Notebook: antibody Fv designs against a ribosomal subunit interface protein

The surface that the binder covers is built mainly from two helices of the target, joined at the edge by strand residues and loops. The helices carry many acidic side chains, with a few nonpolar ones among them. The target is the ribosomal subunit interface protein from Bacteroides, and the sequence shown may be only one domain of it. The binder is an antibody Fv with a heavy chain (HC) and a light chain (LC). Every structure and binding effect described here comes from computation; none has been measured at the bench.

Target sequence: MMEVGIHSINFEAREHLVNFVQEGVDKLERFYENIQKAEVFLKLKADPALNKEVGIRIHVPGTELYASKTCETFEEATDEVLEALIRQLKKYKARQVS

Starting design, HC then LC: VH: QVQLQQSGAELVRPGTSVKISCKASGYTFTKSLMGWVKQRPGHGLEWIGDIWLRFGYINYNEKFKGKATLTADTSSSTAYMQLSSLTSEDSAVYFCATRTKSLSYWGQGTTLTVSS VL: DIQMTQSSSSFSVSLGDRTTITCKASEDVYNGLAWFQQKPGNAPRLLISGASALQTGVPSRFSGSGSGKDYTLSITSLQTEDVATYYCQQYDGGPKTFGGGTKLEIK

Predicted complex (target, then binder):
Amino acid sequence: MMEVGIHSINFEAREHLVNFVQEGVDKLERFYENIQKAEVFLKLKADPALNKEVGIRIHVPGTELYASKTCETFEEATDEVLEALIRQLKKYKARQVS
Amino acid sequence: QVQLQQSGAELVRPGTSVKISCKASGYTFTKSLMGWVKQRPGHGLEWIGDIWLRFGYINYNEKFKGKATLTADTSSSTAYMQLSSLTSEDSAVYFCATRTKSLSYWGQGTTLTVSS
Amino acid sequence: DIQMTQSSSSFSVSLGDRTTITCKASEDVYNGLAWFQQKPGNAPRLLISGASALQTGVPSRFSGSGSGKDYTLSITSLQTEDVATYYCQQYDGGPKTFGGGTKLEIK
Repeated sequence: MMEVGIHSINFEAREHLVNFVQEGVDKLERFYENIQKAEVFLKLKADPALNKEVGIRIHVPGTELYASKTCETFEEATDEVLEALIRQLKKYKARQVS
Repeated sequence: QVQLQQSGAELVRPGTSVKISCKASGYTFTKSLMGWVKQRPGHGLEWIGDIWLRFGYINYNEKFKGKATLTADTSSSTAYMQLSSLTSEDSAVYFCATRTKSLSYWGQGTTLTVSS
Repeated sequence: DIQMTQSSSSFSVSLGDRTTITCKASEDVYNGLAWFQQKPGNAPRLLISGASALQTGVPSRFSGSGSGKDYTLSITSLQTEDVATYYCQQYDGGPKTFGGGTKLEIK
């Protein structure tokens, strides 16, 4: 059972965004069932158009995997970060098979 | 070139259901969302909901929960919207729209007429 | 849901003039604000996203500004092809919501 923490920096994330992020992160378990913890960081940046940053750190046995993206929406950034983490999880799993 | 091609106009009776399709081409279907918009004369634009294709999250406008059902078939790059228990209030033009990396592409619209 | 209010349902404007269309959100939308143009018989066209980012192929006489709850679309040197209905949309606060639209007509 993966523990998930969602942190918004200098703003209050609305319920719909928290739910979107939670559901997206929960689906990482489809790619590796032994994720221990996920930490999500939501940040507003100064750029008026590209101002929604998402960073996600996941804890797996022996290491951490991390990705971040800045997009026009937190949802788009979340989706891109999850794609990047899925690629990292596939590489991590491949190295664990011996 | 991005294209969204919607199914043709529908004339249907009250109390029935209809399924409108939106076929995407010219981009990676699973790397974006598909949204649906209703437009009635004199009522402007109403966002019905979005489906996020990578992990299947669906965000409905509360007004349309129970009325609209969003689905997609990734093998055919086609999104669908089913409208149930149709009434005259459902007569409208319906658009699919996608947005990827600050771009917006819209289908041509599907006219639905609900008539006895 | 975040409600979007466009204060005017229509304007009559002379060719070559400047006009502005305003949009007020019921809650902060953090520049998650778009402007669409729609002509009869067509789908809406995205003009501006992120409150101020002009889309490729949109004439530079269009500009957007604002922050928080208050947003503005400006059209300078009005042309005949600018006759349309203009909608704001927020995409930051849950289900996307549109303003009621502002129809722009030539005097």

Numbering runs sequentially along each chain shown. Binder residues carry the label HC or LC; all others belong to the target. In the starting model, the second HC loop (H2) does much of the work: HC W52, F55 and Y57 all rest on F20, while HC R54 forms salt bridges with D79 and E83. HC K31 also pairs with E83, and HC R99 with E72. On the LC side, E27 and D92 pair with R14, and D92 also with K52. This starting design is the first reference.

1. The swaps are HC F to S at position 55, LC S to L at position 52 and LC G to L at position 93. In their presence, predicted binding to the target appears diminished, and the reference stays. HC F55, in H2, packs on F20, G24, K27 and L82; HC S55 keeps only a backbone H-bond to K27. LC L52 gains packing on P48 and LC L93 on R14, but LC D92 loses its salt bridge with R14. Serine is probably too small and polar to replace the phenylalanine, though the three swaps are not separated.

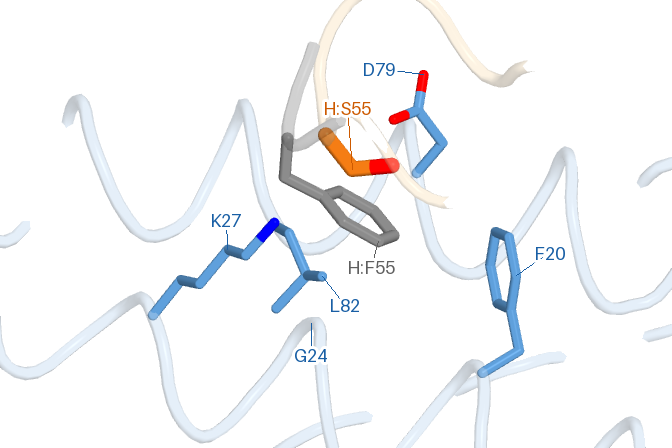
HC F55S, old side chain gray and new one orange, with target residues F20, G24, K27, D79 and L82 in blue. Here and below, any dashes link polar atoms that lie close in one sampled model; the text follows the consensus of the predictions, so the two can differ.

2. Two LC swaps come together: N to Y at position 31, in the first loop (L1), and Y to L at position 91, in the third (L3). The pair likely favors complex formation, by a plain predicted margin, and becomes the reference. LC N31 hardly meets the target; LC Y31 packs on F11, L17 and F74, and its side chain H-bonds to the backbone of R14. LC L91 gives up an H-bond to E72 and packing on T73. The binder also shifts, with HC L33 now on F20 and E75. The aromatic ring at LC 31 plausibly helps by meeting nonpolar target residues.

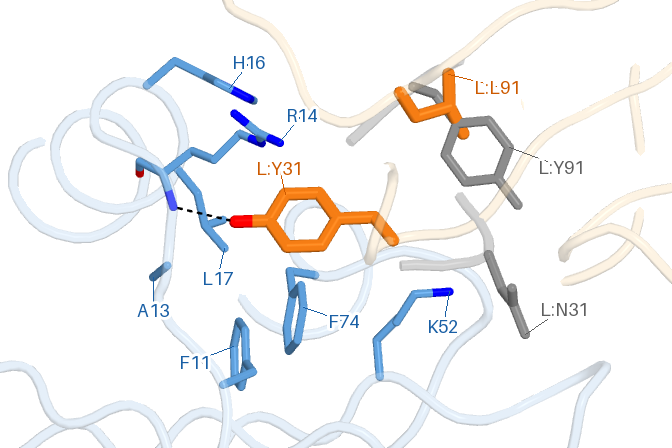
LC N31Y and Y91L, with the old binder laid onto the new pose, near target residues F11, R14, H16, L17, K52 and F74.

3. The next design carries HC R to E at position 54, HC N to D at position 59 and LC K to N at position 96. Predicted affinity: a steep decline from the reference, which is kept. HC R54 packs on D79 and E83 and forms salt bridges with both. The model finds no dependable placement for the variant, so its new contacts cannot be read. The likely problem is charge: glutamate at HC 54 would face two acids. HC N59 and LC K96 make only slight contact beforehand.

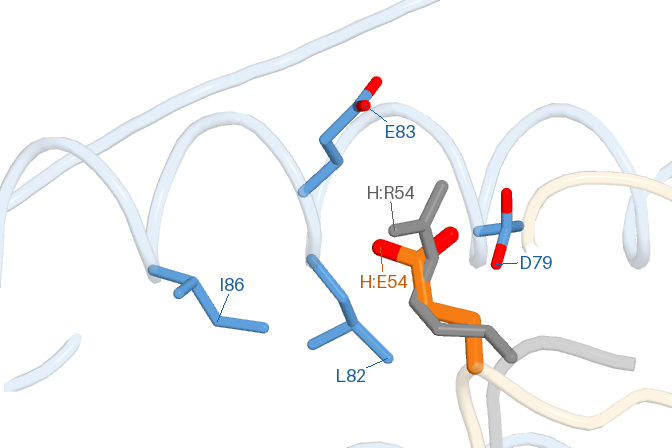
HC R54E, with the variant laid onto the earlier design's pose, near target residues D79, L82, E83 and I86.

4. Here HC R54 becomes A, HC K101 becomes S and LC G93 becomes W. With these in place, binding to the target is predicted to be far weaker than for the reference, which stands. HC A54 only grazes D79, and both salt bridges are gone. HC K101, in the third HC loop (H3), loses its salt bridge with E80; HC S101 H-bonds to E72 and E76 instead. LC W93 packs on F11 and R14 but loses the glycine's backbone H-bond to H16. The loss of two positive charges beside acidic residues probably matters, though the shares are unknown.

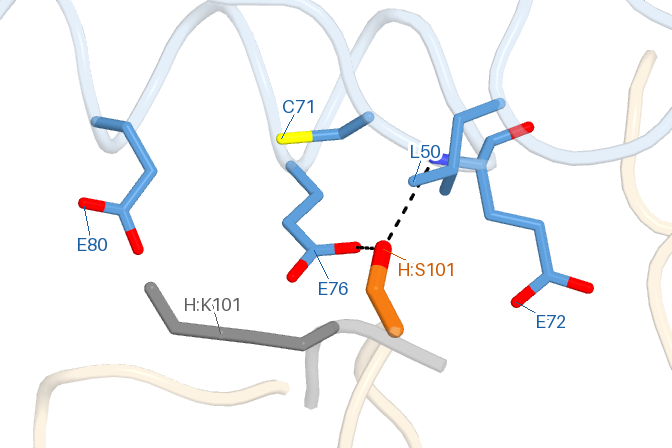
HC K101S near target residues L50, C71, E72, E76 and E80.

5. This design swaps HC R to Y at position 54, HC Y to D at position 57 and LC S to I at position 49. Under these swaps, the modelled interface becomes much weaker, and the reference is unchanged. HC R54 holds D79 and E83, HC Y57 packs on F20 and E23, and LC S49 lies near E72 without firm contact. The variant has no trustworthy modelled pose. Both HC swaps make the binder more negative where the target is already acidic, which is a likely cause.

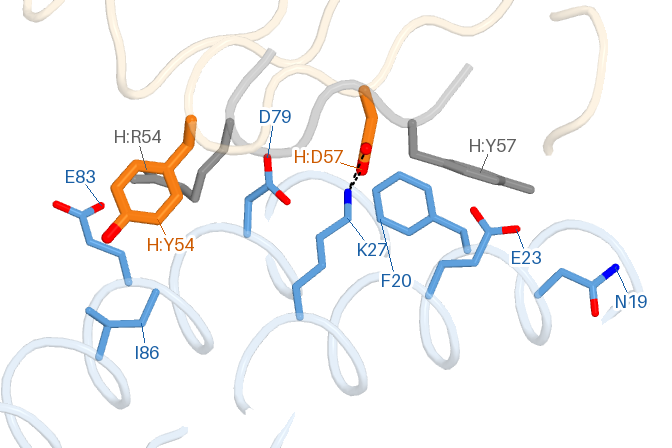
HC R54Y and Y57D near target residues N19, F20, E23, K27, D79, E83 and I86.

6. Two swaps are combined: HC R to F at position 54 and LC G to R at position 93. With the reference as the yardstick, predicted affinity for the target decreases greatly, so the reference remains. Phenylalanine is large but uncharged, so it cannot restore the salt bridges of HC R54 with D79 and E83, a probable source of the loss. LC G93 starts with a backbone H-bond to H16. The model does not settle on a pose, so the effect of LC R93 stays unclear.

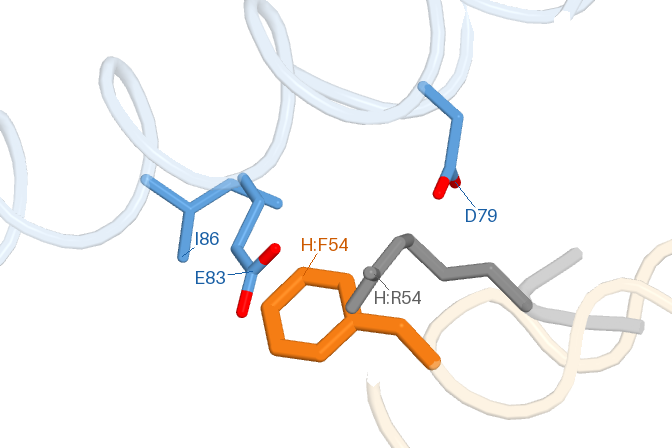
HC R54F near target residues D79, E83 and I86.

7. The swaps are HC W to N at position 52, LC D to Q at position 92 and LC G to T at position 93. Together they make predicted binding appear severely diminished; the reference holds. HC W52 packs on F20, G24, T78, D79 and L82 and H-bonds to D79. LC D92 has a salt bridge with R14, and both LC residues form backbone H-bonds to H16. No reliable pose emerges for the variant. Asparagine is much smaller than tryptophan, so lost packing is a fair inference, but the LC swaps may contribute.

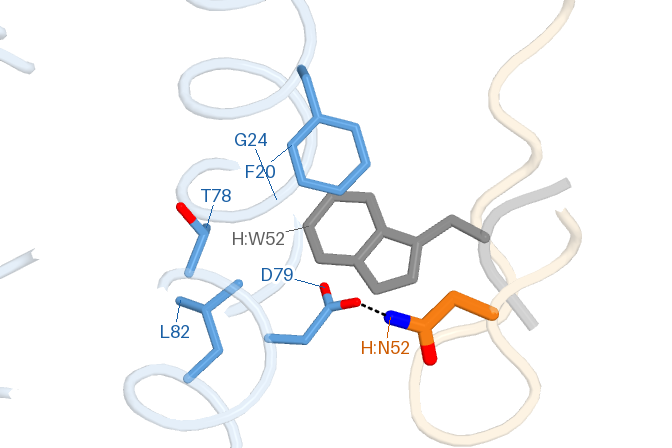
HC W52N near target residues F20, G24, T78, D79 and L82.

8. HC R54 becomes M, HC F55 becomes D and LC D92 becomes Y. This trio likely disfavors complex formation, by a large predicted margin, and is not carried forward. HC R54 and LC D92 hold opposite ends of the charge pattern, the first pairing with D79 and E83, the second with R14. HC F55 packs on G24, K27 and L82. The variant's placement is too uncertain to read. Removing both charged partners at once is a likely cause, without excluding the new acid at HC 55.

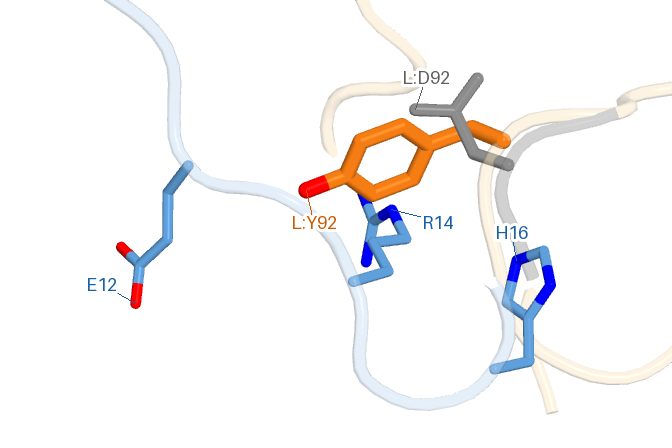
LC D92Y, with the variant laid onto the earlier design's pose, near target residues E12, R14 and H16.

9. The swaps are HC M to A at position 34, LC G to T at position 32 and LC A to S at position 53. Predicted affinity: a plain improvement over the reference, and this design takes its place. LC G32, in L1, has no steady target contact; LC T32 H-bonds to K52 and packs on T73. LC S53 loosens the packing on A49, and HC 34 touches nothing on the target before or after. The pose shifts, returning HC W52 to E75 and E76 and HC F55 to F20. The polar side chain at LC 32 plausibly helps, though it is not tested alone.

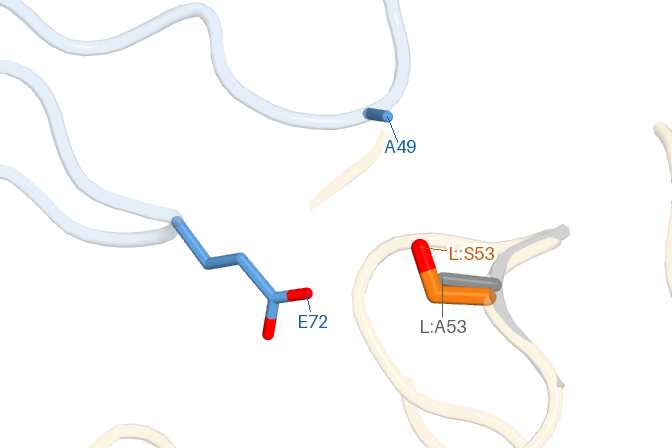
LC A53S, with the old binder laid onto the new pose, near target residues A49 and E72.

10. Two HC swaps follow: F to I at position 55 and K to H at position 101. With both in place, binding is predicted to be about the same as for the reference, which is retained. HC I55 still packs on F20 and G24 and keeps the backbone H-bond to K27, but loses packing on K27 and L82. HC H101 keeps its backbone H-bond to E76 and adds an H-bond and packing on E80. Isoleucine is nonpolar and fairly bulky, which may be why much of the contact survives.

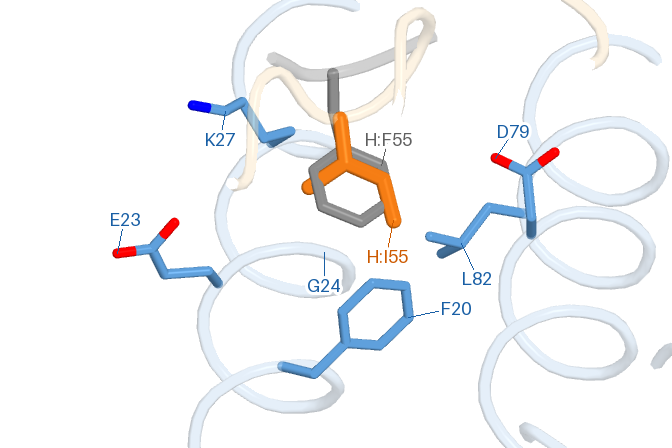
HC F55I near target residues F20, E23, G24, K27, D79 and L82.

11. HC R54 becomes Q, HC F55 becomes I and LC D92 becomes N. Under these swaps, the interface is expected to become much weaker, and the reference stays. HC Q54 still packs on D79 and E83 and H-bonds to D79, but has no salt bridge. LC N92 keeps the backbone H-bond to H16 and loses the salt bridge with R14. HC I55 makes the same contacts as in the previous design, where the prediction held level. Suspicion therefore falls on the lost charges at HC 54 and LC 92, which remain unseparated.

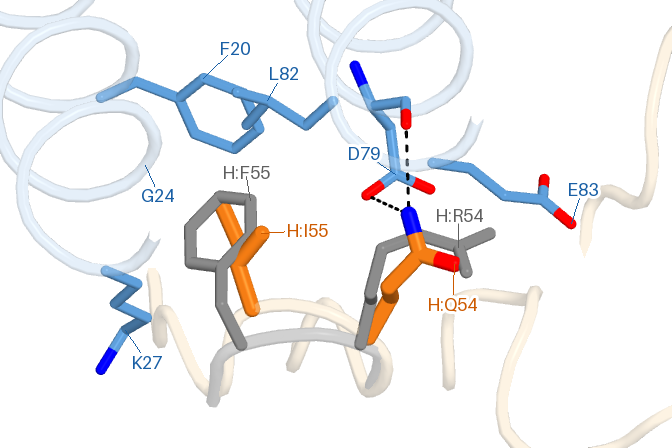
HC F55I and R54Q near target residues F20, G24, K27, D79, L82 and E83.

12. This design swaps HC W to V at position 52 and HC T to E at position 100. Measured against the reference, predicted affinity decreases sharply, and the swaps are dropped. HC W52 packs on F20, E75, E76 and D79, while HC T100 merely brushes E76. The model offers no firm pose. Valine is nonpolar but far smaller than tryptophan, so it probably cannot cover the same surface; the added acid near E76 may also hurt.

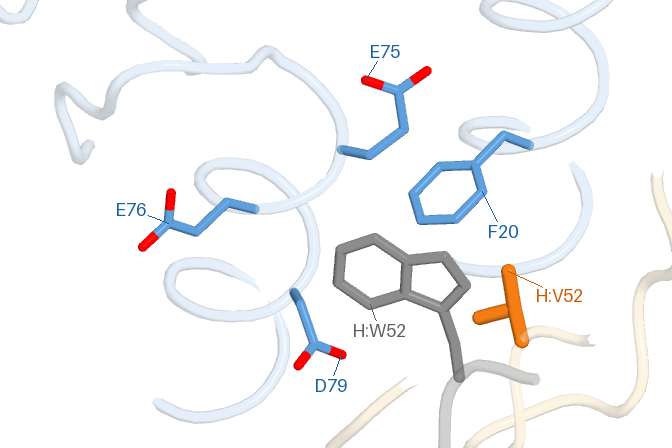
HC W52V near target residues F20, E75, E76 and D79.

13. Three swaps arrive together: HC R to L at position 54, HC F to G at position 55 and LC T to K at position 32. In their presence, binding appears greatly diminished in the prediction, so the reference is kept. The old residues give salt bridges with D79 and E83, packing on F20, G24, K27 and L82, and an H-bond to K52. The variant's pose is not dependable. Neither leucine nor glycine can supply the arginine's charge or the phenylalanine's ring, a likely reason, but LC K32 near K52 may add to the loss.

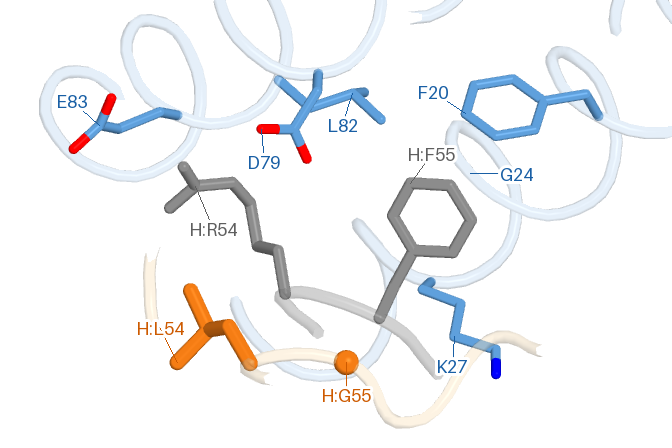
HC F55G and R54L, with the variant laid onto the earlier design's pose, near target residues F20, G24, K27, D79, L82 and E83.

14. HC R54 becomes K, LC Y30 becomes M and LC L91 becomes H. The combination likely disfavors complex formation, with a large predicted loss, and the reference stands. HC K54 keeps the packing and salt bridges with D79 and E83. LC M30 even adds packing on F11 and K52. Elsewhere, HC F55 leaves F20 and G24 for D79 and I86, and LC T32 loses its H-bond to K52. These changes do not fully explain so large a drop, and no single swap can be blamed.

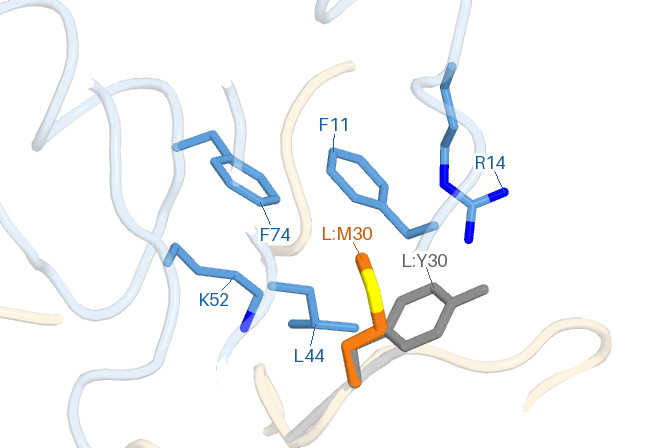
LC Y30M near target residues F11, R14, L44, K52 and F74.

15. The swaps are HC T to S at position 30, HC L to G at position 103 and LC Y to N at position 30. With them, binding is predicted to be plainly stronger than for the reference, and this design replaces it. LC N30 keeps the packing on L44 and the backbone H-bond to K52, and adds an H-bond to N51. HC Y57 gains packing on N19. Neither HC 30 nor HC 103 has steady target contact before or after. The added polar contact at LC 30 is a plausible contributor, not an isolated cause.

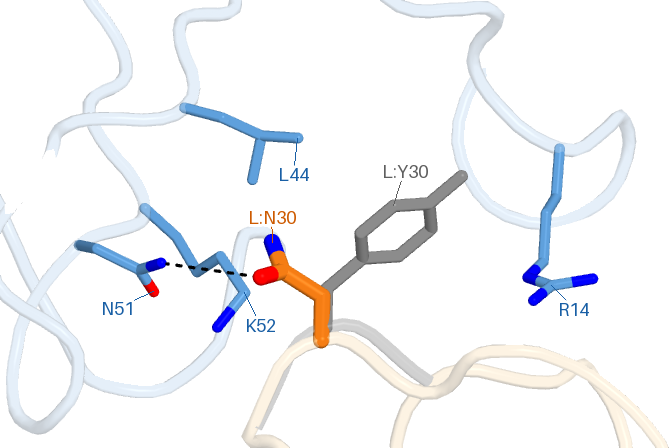
LC Y30N near target residues R14, L44, N51 and K52.

The last design is the overall best, and its predicted binding is far better than that of the starting design. It combines the swaps of designs 2, 9 and 15.

Final design, HC then LC: VH: QVQLQQSGAELVRPGTSVKISCKASGYTFSKSLAGWVKQRPGHGLEWIGDIWLRFGYINYNEKFKGKATLTADTSSSTAYMQLSSLTSEDSAVYFCATRTKSGSYWGQGTTLTVSS VL: DIQMTQSSSSFSVSLGDRTTITCKASEDVNYTLAWFQQKPGNAPRLLISGASSLQTGVPSRFSGSGSGKDYTLSITSLQTEDVATYYCQQLDGGPKTFGGGTKLEIK

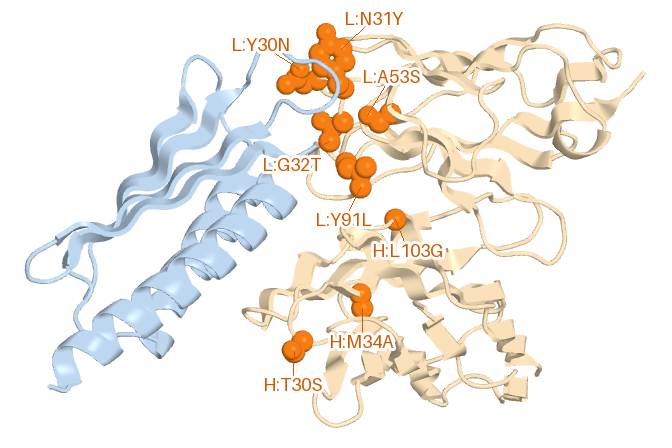
The whole final complex, target pale blue and binder pale orange, with the side chains that differ from the start as orange spheres.

What this target wants, as far as the predictions go, is a binder that matches its charges and covers F20. HC 54 favors arginine beside D79 and E83: every replacement tried there falls far behind, always in company. Lysine keeps the salt bridges yet sits in a losing trio, so charge alone may not suffice. HC 52 favors tryptophan's broad surface; the designs with asparagine or valine there lose heavily. HC 55 favors a bulky nonpolar side chain, with phenylalanine in the best design and isoleucine tolerated in one pair, while serine, aspartate and glycine appear only in losing designs. HC Y57 packs on N19, F20 and E23, and its one replacement, aspartate, fares badly in company.

On the LC side, the predictions favor aspartate at 92 to pair with R14, and glycine at 93, where every larger residue tried belongs to a losing design. Small polar residues at LC 30 and 32 suit the area around N51 and K52. Tyrosine at LC 31 arrives with a gain, though in the final model it rests on P48 rather than its first nonpolar partners. HC K31, HC R99 and LC E27 supply further salt bridges but are never varied, so their importance is untested. The main things to avoid are new acids facing the acidic helices, and small or polar replacements for the large H2 side chains.